The surface that the nanobody covered on RsbW, a serine/threonine-protein kinase from Actinomycetes, was a largely helical face where greasy side chains lay among charged ones.

Target sequence: MTDAVVIEHSLHACVDPDCLGKVHALVEQLWAESVDVAEIDRILFESAVLEIAGNIVQHSVSDQPILCNLTLRIYPTRLEAVFCDTAEEAAVDVESATMPDDLAESGRGLAMTKRALDQLSYQREGHVNCWRLSRTRTG

Starting nanobody: QVQLVESGGGLVQAGDSLRLSCAASGRTDNLRWLGWFRQAPGKERERVASIYLRTGYIDYADSVKGRFTISRDNAKRTLYLQMNTLKPEDTAVYYCAAVEGLLKIYWGQGTQVTVSS

Co-folded model of the target and the binder:
Amino acid sequence: MTDAVVIEHSLHACVDPDCLGKVHALVEQLWAESVDVAEIDRILFESAVLEIAGNIVQHSVSDQPILCNLTLRIYPTRLEAVFCDTAEEAAVDVESATMPDDLAESGRGLAMTKRALDQLSYQREGHVNCWRLSRTRTG
Amino acid sequence: QVQLVESGGGLVQAGDSLRLSCAASGRTDNLRWLGWFRQAPGKERERVASIYLRTGYIDYADSVKGRFTISRDNAKRTLYLQMNTLKPEDTAVYYCAAVEGLLKIYWGQGTQVTVSS
């Protein structure tokens, strides 16, 4: 990767119903510090980030407090988010983009999010889930 | 396809209230985000308020916090913006916007709000 990051912001928090407000605030801070990201890119990227965060808050399973780290990056050519958490392994197949009939609400949101992004991946490493999102900017 | 039609704009005095409505029609079952934007002459369009439908999270621009309230009526497929304590700097064309399936954004035609001192 040869692009240099222009702006980066991170959030470290426990996953709870209030964390969606924190995620939203982080995204708004990102936009406040960048005046050159196109309106359509901001809306669609923010929506995708909140969809993934919503999946984590709504469907995460753990008998311990769930910790998360969200990093948002603006590059000259793209927008990037990395969301890592300590919840149990996610029960969806991001690679196939298949929506089970009985999980249409959350699985449908993931399939739609995948279509809005250039890259959406999920990886489990040890006890940490990591979601990686990337969207090429139109401006 | 989604169509958005705003109404409720007009000419009012500073301190007055207005309620904007945005009627949505067409295929609205995949909407994920709804919002109000405004554009004053010579300025860039700015977000005023938004609702993220999956989570119910609502956000307001700092300039309108405490004065404006966004809400929706799913049965009527209508988005509202209650604007209280209006100021001359709130003068703008107000647009309703919706995001379908994270792939497509729809805009209304806009409704003019003019606040005179």

Residues are numbered sequentially along each chain, without an antibody numbering scheme, and every edit was to the nanobody. All structures and effects were computed rather than measured, by comparing predicted interfaces. The starting nanobody, which had no reliably modelled position on the target, was the initial working design against which variants were judged.

## Variant 1: G101D and L103V

These edits replaced Gly101 and Leu103 in CDR3, whose original contacts were unknown. Predicted binding was essentially unchanged, and the starting design was retained. Asp101 only grazed the target's Met112 and Arg115, while Val103 rested against its Arg115 and Ala116, apparently too little to give an advantage.

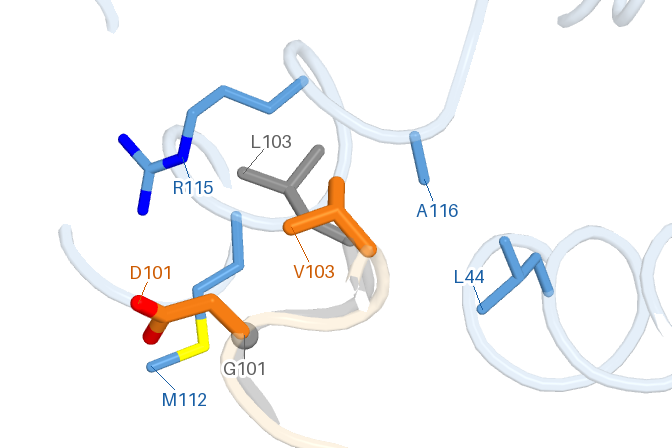
L103V and G101D are shown near the target's Met112, Arg115 and Ala116, with old side chains gray, new ones orange and target residues blue. In every panel, a dashed line is a polar contact in that particular model; some don't hold up in repeat predictions, and the text doesn't count them.

## Variant 2: Y57R and G101E

Tyr57 in CDR2 and Gly101 in CDR3, neither with known partners, both took on a charge. The pair was predicted to diminish binding and was dropped. The nanobody still found no settled position, so no contacts explained the decline.

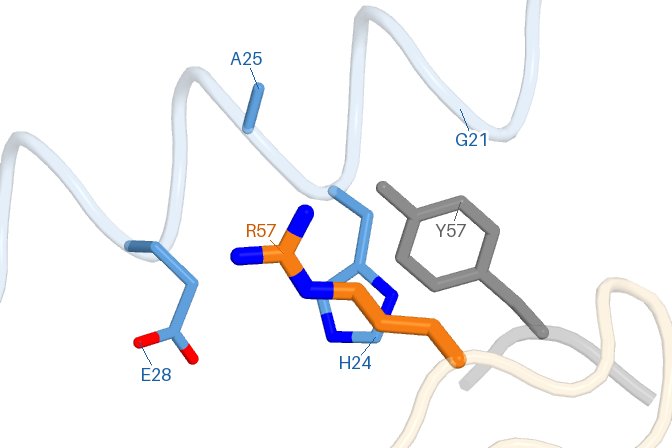
Y57R is shown with the target's Gly21, His24 and Glu28.

## Variant 3: T55E and Y57S

In CDR2, where contacts remained undefined, Thr55 became acidic and Tyr57 lost its ring. Predicted binding diminished, and neither edit was kept. Placement was again uncertain. The loss of Tyr57 was shared with the previous variant, but its effect was isolated in neither.

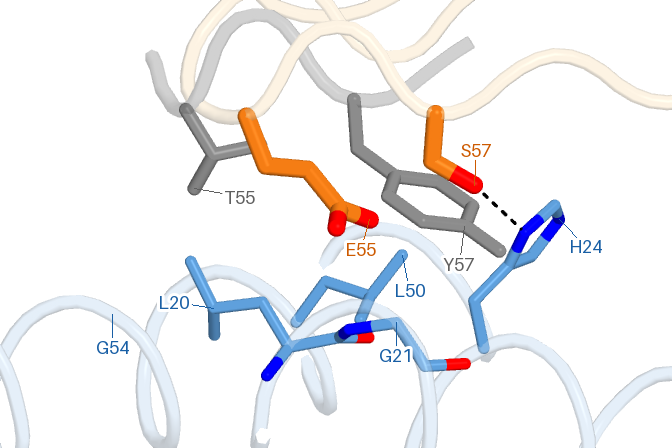
T55E and Y57S are shown with the target's Leu20, His24 and Leu50.

## Variant 4: L103Y

Leu103 in CDR3, with no established partner, became a larger aromatic residue. This edit alone was predicted to diminish binding and was set aside. Tyrosine's bulk or hydroxyl may have been unwelcome, though no dependable structure showed why.

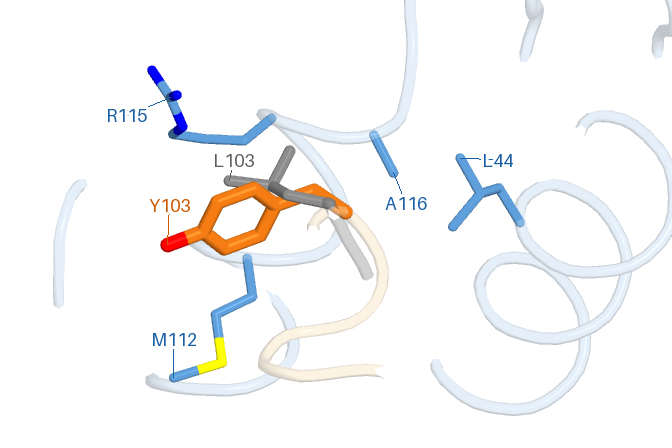
L103Y is shown with the target's Leu44, Met112 and Arg115.

## Variant 5: Y52K

Lysine replaced Tyr52 in CDR2, whose contacts were likewise unknown. The substitution diminished predicted binding and was discarded. Although the complex remained ill defined, the result suggested that a flexible cation was a poor substitute for the ring.

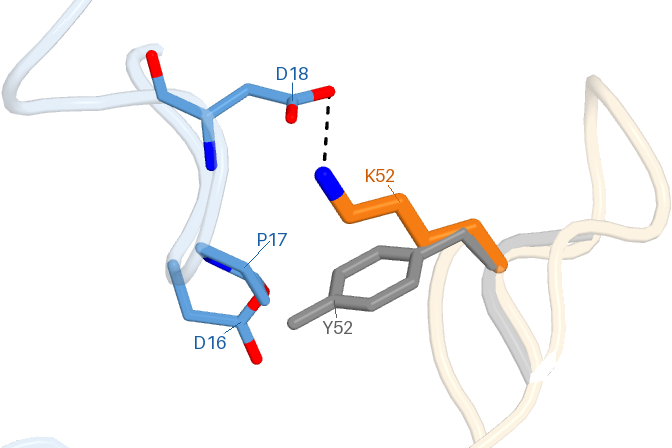
Y52K is shown near the target's Asp16, Pro17 and Asp18, with the old binder laid onto the new pose.

## Variant 6: Y52D and L102H

Tyr52 became aspartate and Leu102 in CDR3 became histidine, neither having a known partner. Binding was predicted to diminish, leaving the starting design in place. No credible arrangement emerged. Neither charge had helped at position 52, though here the histidine could have been responsible.

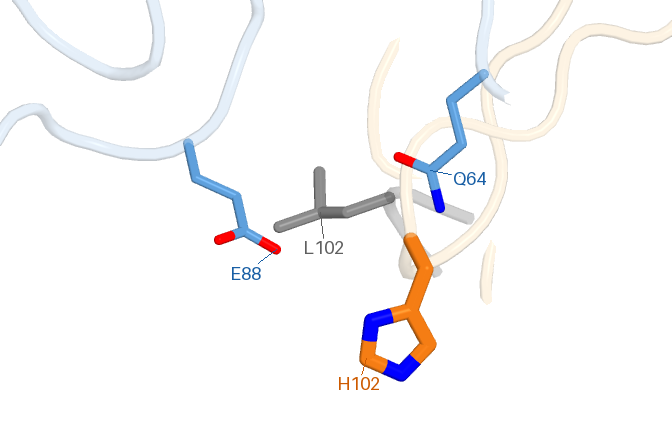
L102H is shown near the target's Gln64 and Glu88, with the old binder laid onto the new pose.

## Variant 7: G101L and I105L

Leucines replaced Gly101 and Ile105 in CDR3, both still without defined contacts. Together they were predicted to boost binding greatly, and this became the working design.

The nanobody now had a defined position. Leu101 lay against the target's Glu51, Gly109 and Met112, and Leu105 against its Ile40. Glycine has no side chain to bury, so leucine plausibly supplied a hydrophobic anchor and restrained the loop, although the two edits could not be credited separately.

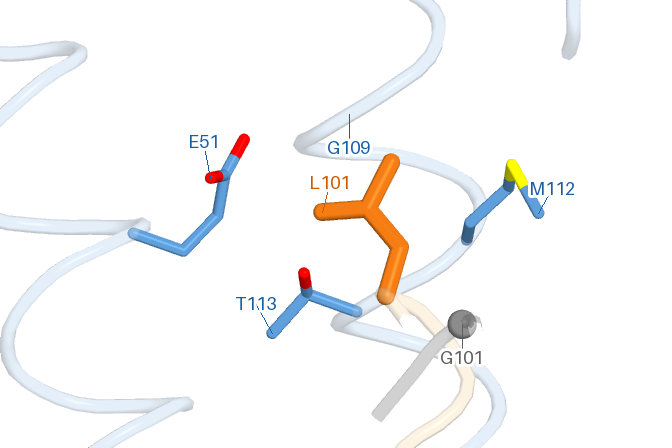
G101L is shown with the target's Glu51, Gly109 and Met112.

## Variant 8: L102Y and L103F

Two CDR3 leucines became aromatic. Leu102 had touched the target's Met112 and Arg115, and Leu103 its Ala48 and Ala116. Predicted binding diminished sharply, and both leucines were retained.

Tyr102 kept only Met112, while Phe103 spread across the target's Ser47, Ala48, Glu51, Met112, Thr113 and Ala116. The nanobody's Arg47 and Tyr52 gained polar bonds, but its Leu101 left the target's Glu51 and Gly109. The rings may have crowded their neighbour out, an example of added contacts without a better fit.

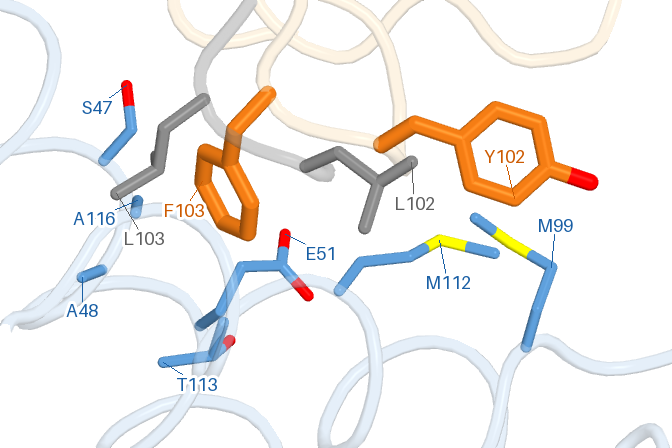
L103F and L102Y are shown with the target's Ala48, Glu51, Met112 and Ala116.

## Variant 9: Y57H and L103F

Tyr57 in CDR2 had leaned on the target's His24, and Leu103 on its Ala48 and Ala116. Their replacement was predicted to diminish binding and was not adopted.

Both new residues kept those partners, and His57 added a hydrogen bond to the target's Glu28. However, the nanobody's Val99 lost the target's Leu44, and Leu101 again lost Glu51 and Gly109. That recurrence suggested that Phe103 disturbed the seating of CDR3.

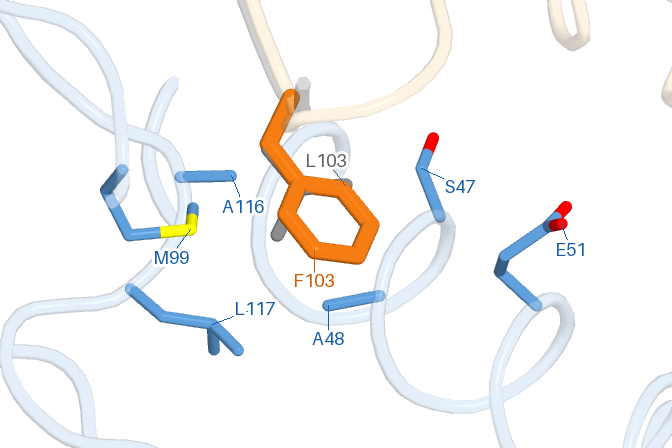
L103F is shown with the target's Ala48, Glu51 and Ala116, with the old binder laid onto the new pose.

## Variant 10: D29E and R32K

Both of these CDR1 edits conserved charge. Asp29 had no lasting target contact, whereas Arg32 formed a salt bridge with the target's Glu51. A large drop in binding was predicted, and the pair was rejected. The nanobody lost its defined position, so preserving charge was not enough. Either edit might have altered the loop's shape.

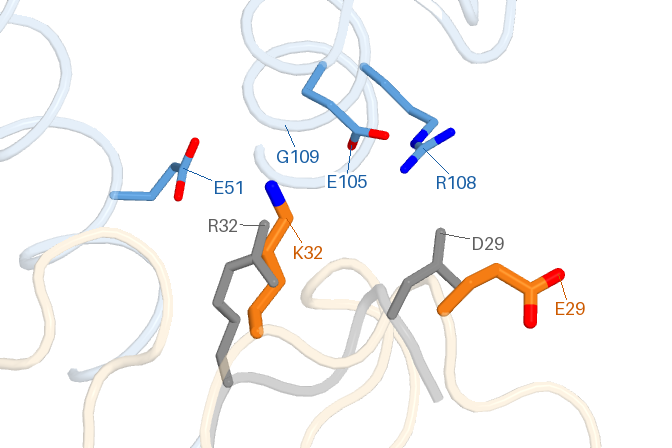
R32K and D29E are shown with the target's Glu51, Glu105 and Arg108.

## Variant 11: D29S and R54T

Asp29, which had no steady partner, was changed along with Arg54 in CDR2. The arginine had made a salt bridge to the target's Glu51, hydrogen-bonded to that residue's backbone and to Gln58, and touched the target's Gly54. The edits were predicted to diminish binding severely and were dropped. No trustworthy complex remained. Threonine was probably too short to replace those interactions, though D29S may have contributed.

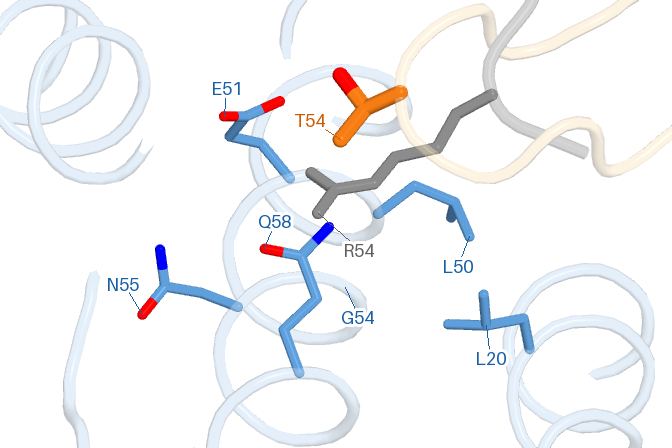
R54T is shown with the target's Glu51, Gly54 and Gln58.

## Variant 12: R32Y and V99Y

Tyrosines replaced Arg32, the partner of the target's Glu51, and Val99 in CDR3, which touched the target's Leu44. Predicted binding diminished steeply, so the working design stood. The nanobody could no longer be placed with confidence. Two bulky rings may have been hard to accommodate, but no contacts showed which mattered.

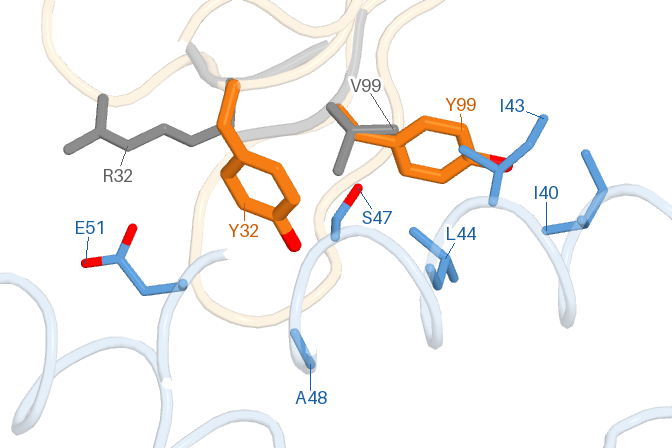
R32Y and V99Y are shown with the target's Ile43, Leu44 and Glu51, with the variant laid onto the earlier design's pose.

## Variant 13: L102I and L103Q

Leu102, against the target's Met112 and Arg115, became its isomer, and Leu103, against Ala48 and Ala116, became polar. This combination was predicted to diminish binding and was not kept.

The nanobody shifted. Ile102 moved onto the target's Ser47, Ala48, Thr113, Ala116 and Leu117, Gln103 merely brushed Met112 and Ala116, and Leu101 lost Glu51. The amide was probably ill suited to the nonpolar spot that leucine had occupied.

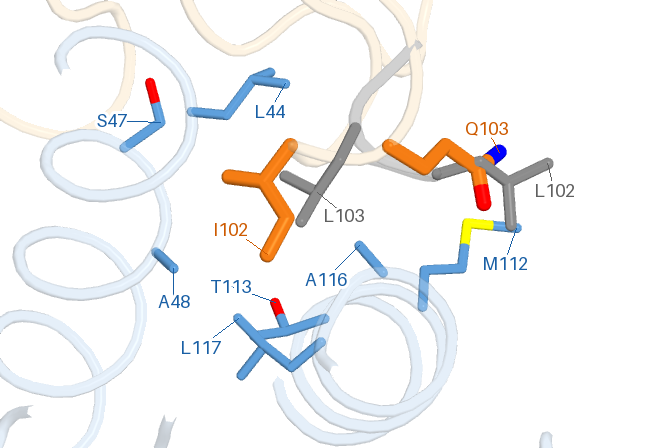
L102I and L103Q are shown with the target's Ala48, Met112 and Ala116, with the old binder laid onto the new pose.

## Variant 14: D29S and N30R

In CDR1, Asp29 had no persistent contact, while Asn30 hydrogen-bonded to the target's Arg108 and touched its Met112. The predicted result was greatly diminished binding, and both edits were abandoned.

The complex became undefined, perhaps because Arg30 repelled the target's Arg108. Alternatively, Asp29 may have supported the loop: every variant that changed it fared badly, though always with a second edit.

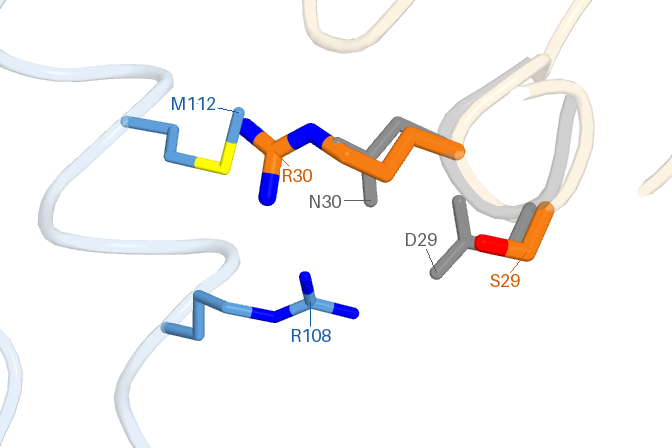
N30R and D29S are shown with the target's Arg108 and Met112, with the variant laid onto the earlier design's pose.

## Variant 15: L101T and L103Q

Polar residues replaced Leu101, which touched the target's Glu51, Gly109 and Met112, and Leu103, which touched its Ala48 and Ala116. Binding was predicted to diminish, and the leucines stayed.

In a shifted complex, Thr101 retained only Met112, while Gln103 hydrogen-bonded to the side chain and backbone of the target's Arg115. The nanobody's Arg47, Tyr52 and Tyr57 also gained contacts. These apparently did not repay the lost hydrophobic burial, perhaps because polar groups must shed water to pair.

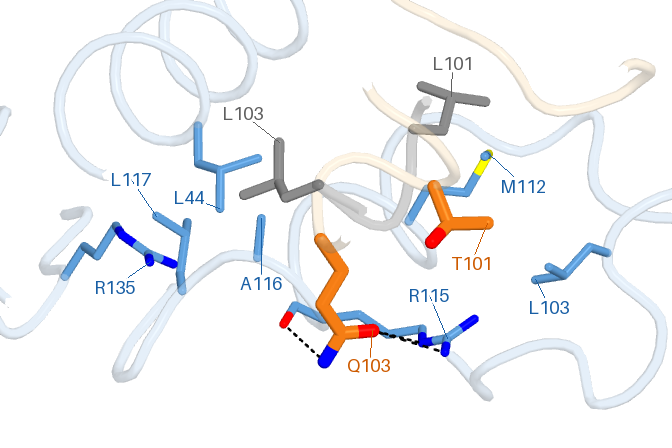
L103Q and L101T are shown with the target's Met112, Arg115 and Ala116.

## Variant 16: R32F

Phenylalanine replaced Arg32 in CDR1, removing its salt bridge with the target's Glu51. The edit was predicted to boost binding and joined Leu101 and Leu105 in the working design.

Phe32 settled against the target's Met112, and the nanobody shifted. Its Arg47 gained a salt bridge to the target's Glu46, and its Tyr52 a hydrogen bond to His24. Arg54 traded the target's Gly54 and Gln58 for Met112, while the nanobody's Phe37 left Ile43. Methionine pairs well with aromatic rings, and this contact, with the rearrangement, probably outweighed the lost salt bridge.

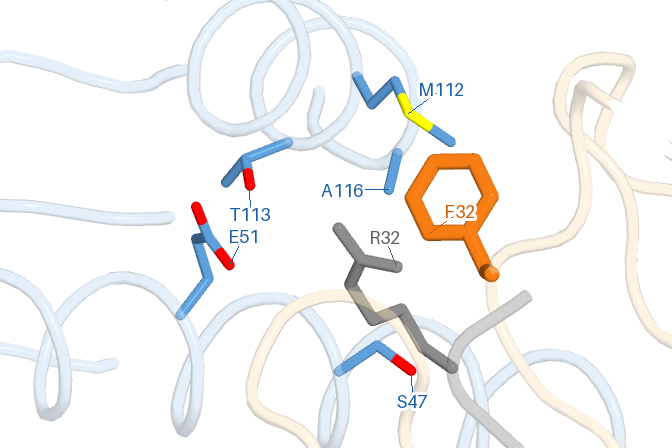
R32F is shown with the target's Ser47, Glu51 and Met112.

## Variant 17: R54Y and T55L

In CDR2, Arg54 now lay against the target's Met112, and Thr55 against its Leu50. Changing both boosted predicted binding, and this variant became the working design.

Tyr54 covered the target's Arg108 and Met112, and Leu55 its Leu50 and Glu51. The nanobody's Asp59 gained a hydrogen bond to His24 and Leu105 gained contact with Ile40, although Val99 and Leu101 gave up packing against Leu44 and Arg115, respectively. A ring probably suited Arg108 better than a like charge, and leucine offered Leu50 more nonpolar surface, but neither edit was tested alone.

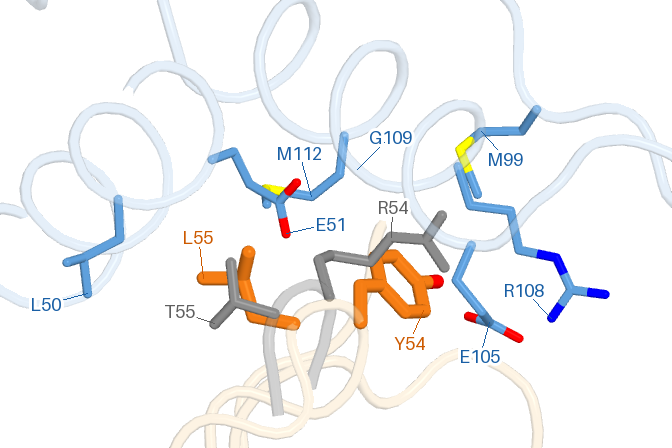
R54Y and T55L are shown with the target's Leu50, Glu51, Arg108 and Met112.

## Variant 18: F32Y and L105I

Phe32, touching the target's Leu44 and Met112, gained a hydroxyl, and Leu105, touching its Glu39 and Ile40, reverted to isoleucine. These edits were predicted to diminish binding greatly and were rejected.

Tyr32 kept its partners, reached the target's Ser47 and hydrogen-bonded to its Thr113, while Ile105 retained only Ile40. Burying the hydroxyl or changing the branching at position 105 may have been costly, but the contacts did not explain so large a loss.

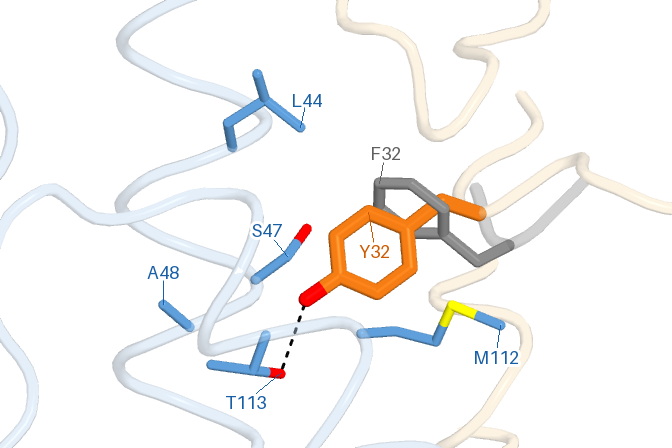
F32Y is shown with the target's Leu44, Met112 and Thr113.

## What the predictions favored

Variant 17 was the best design overall, carrying R32F, R54Y, T55L, G101L and I105L. Its interface was modelled with confidence, and it was predicted to bind far better than the start.

Final nanobody: QVQLVESGGGLVQAGDSLRLSCAASGRTDNLFWLGWFRQAPGKERERVASIYLYLGYIDYADSVKGRFTISRDNAKRTLYLQMNTLKPEDTAVYYCAAVELLLKLYWGQGTQVTVSS

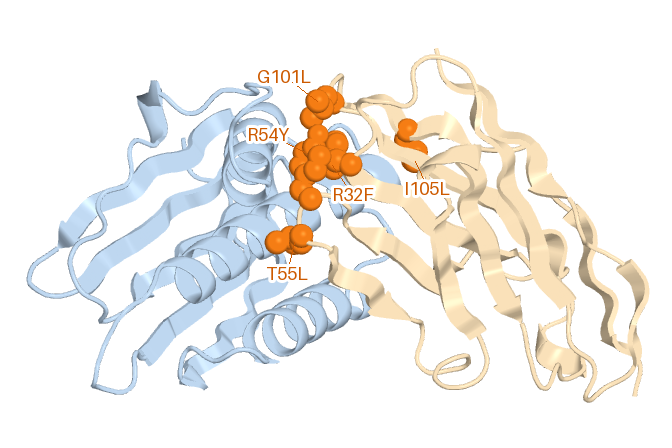
The whole final complex is shown with the target pale blue, the binder pale orange and side chains that differ from the start as orange spheres.

The predictions favored hydrophobic cover for the target's Met112, supplied by the nanobody's Phe32, Tyr54 and Leu101, whose backbone also hydrogen-bonded to Arg115. The target's Ile40, Ile43 and Leu44 were met by Phe32, Trp33 and the aliphatic Val99, Leu103 and Leu105, and its Leu50 by Leu55 and Tyr52.

Polar partners completed the modelled fit. The framework's Arg47 bridged the target's Glu39 and Glu46, Tyr52 hydrogen-bonded to His24 and Glu46, and Asp59 to His24. The ring of Tyr57 lay over the target's Leu20, Gly21 and His24.

The predictions argued against aromatic or polar replacements for the nanobody's leucines at 101 to 103, charge at 52, tyrosine at 32, and changes to Asp29 or Tyr57, although most of this evidence came from paired edits. On this surface, they favored well-fitted nonpolar side chains over extra hydrogen bonds gained at the expense of that fit.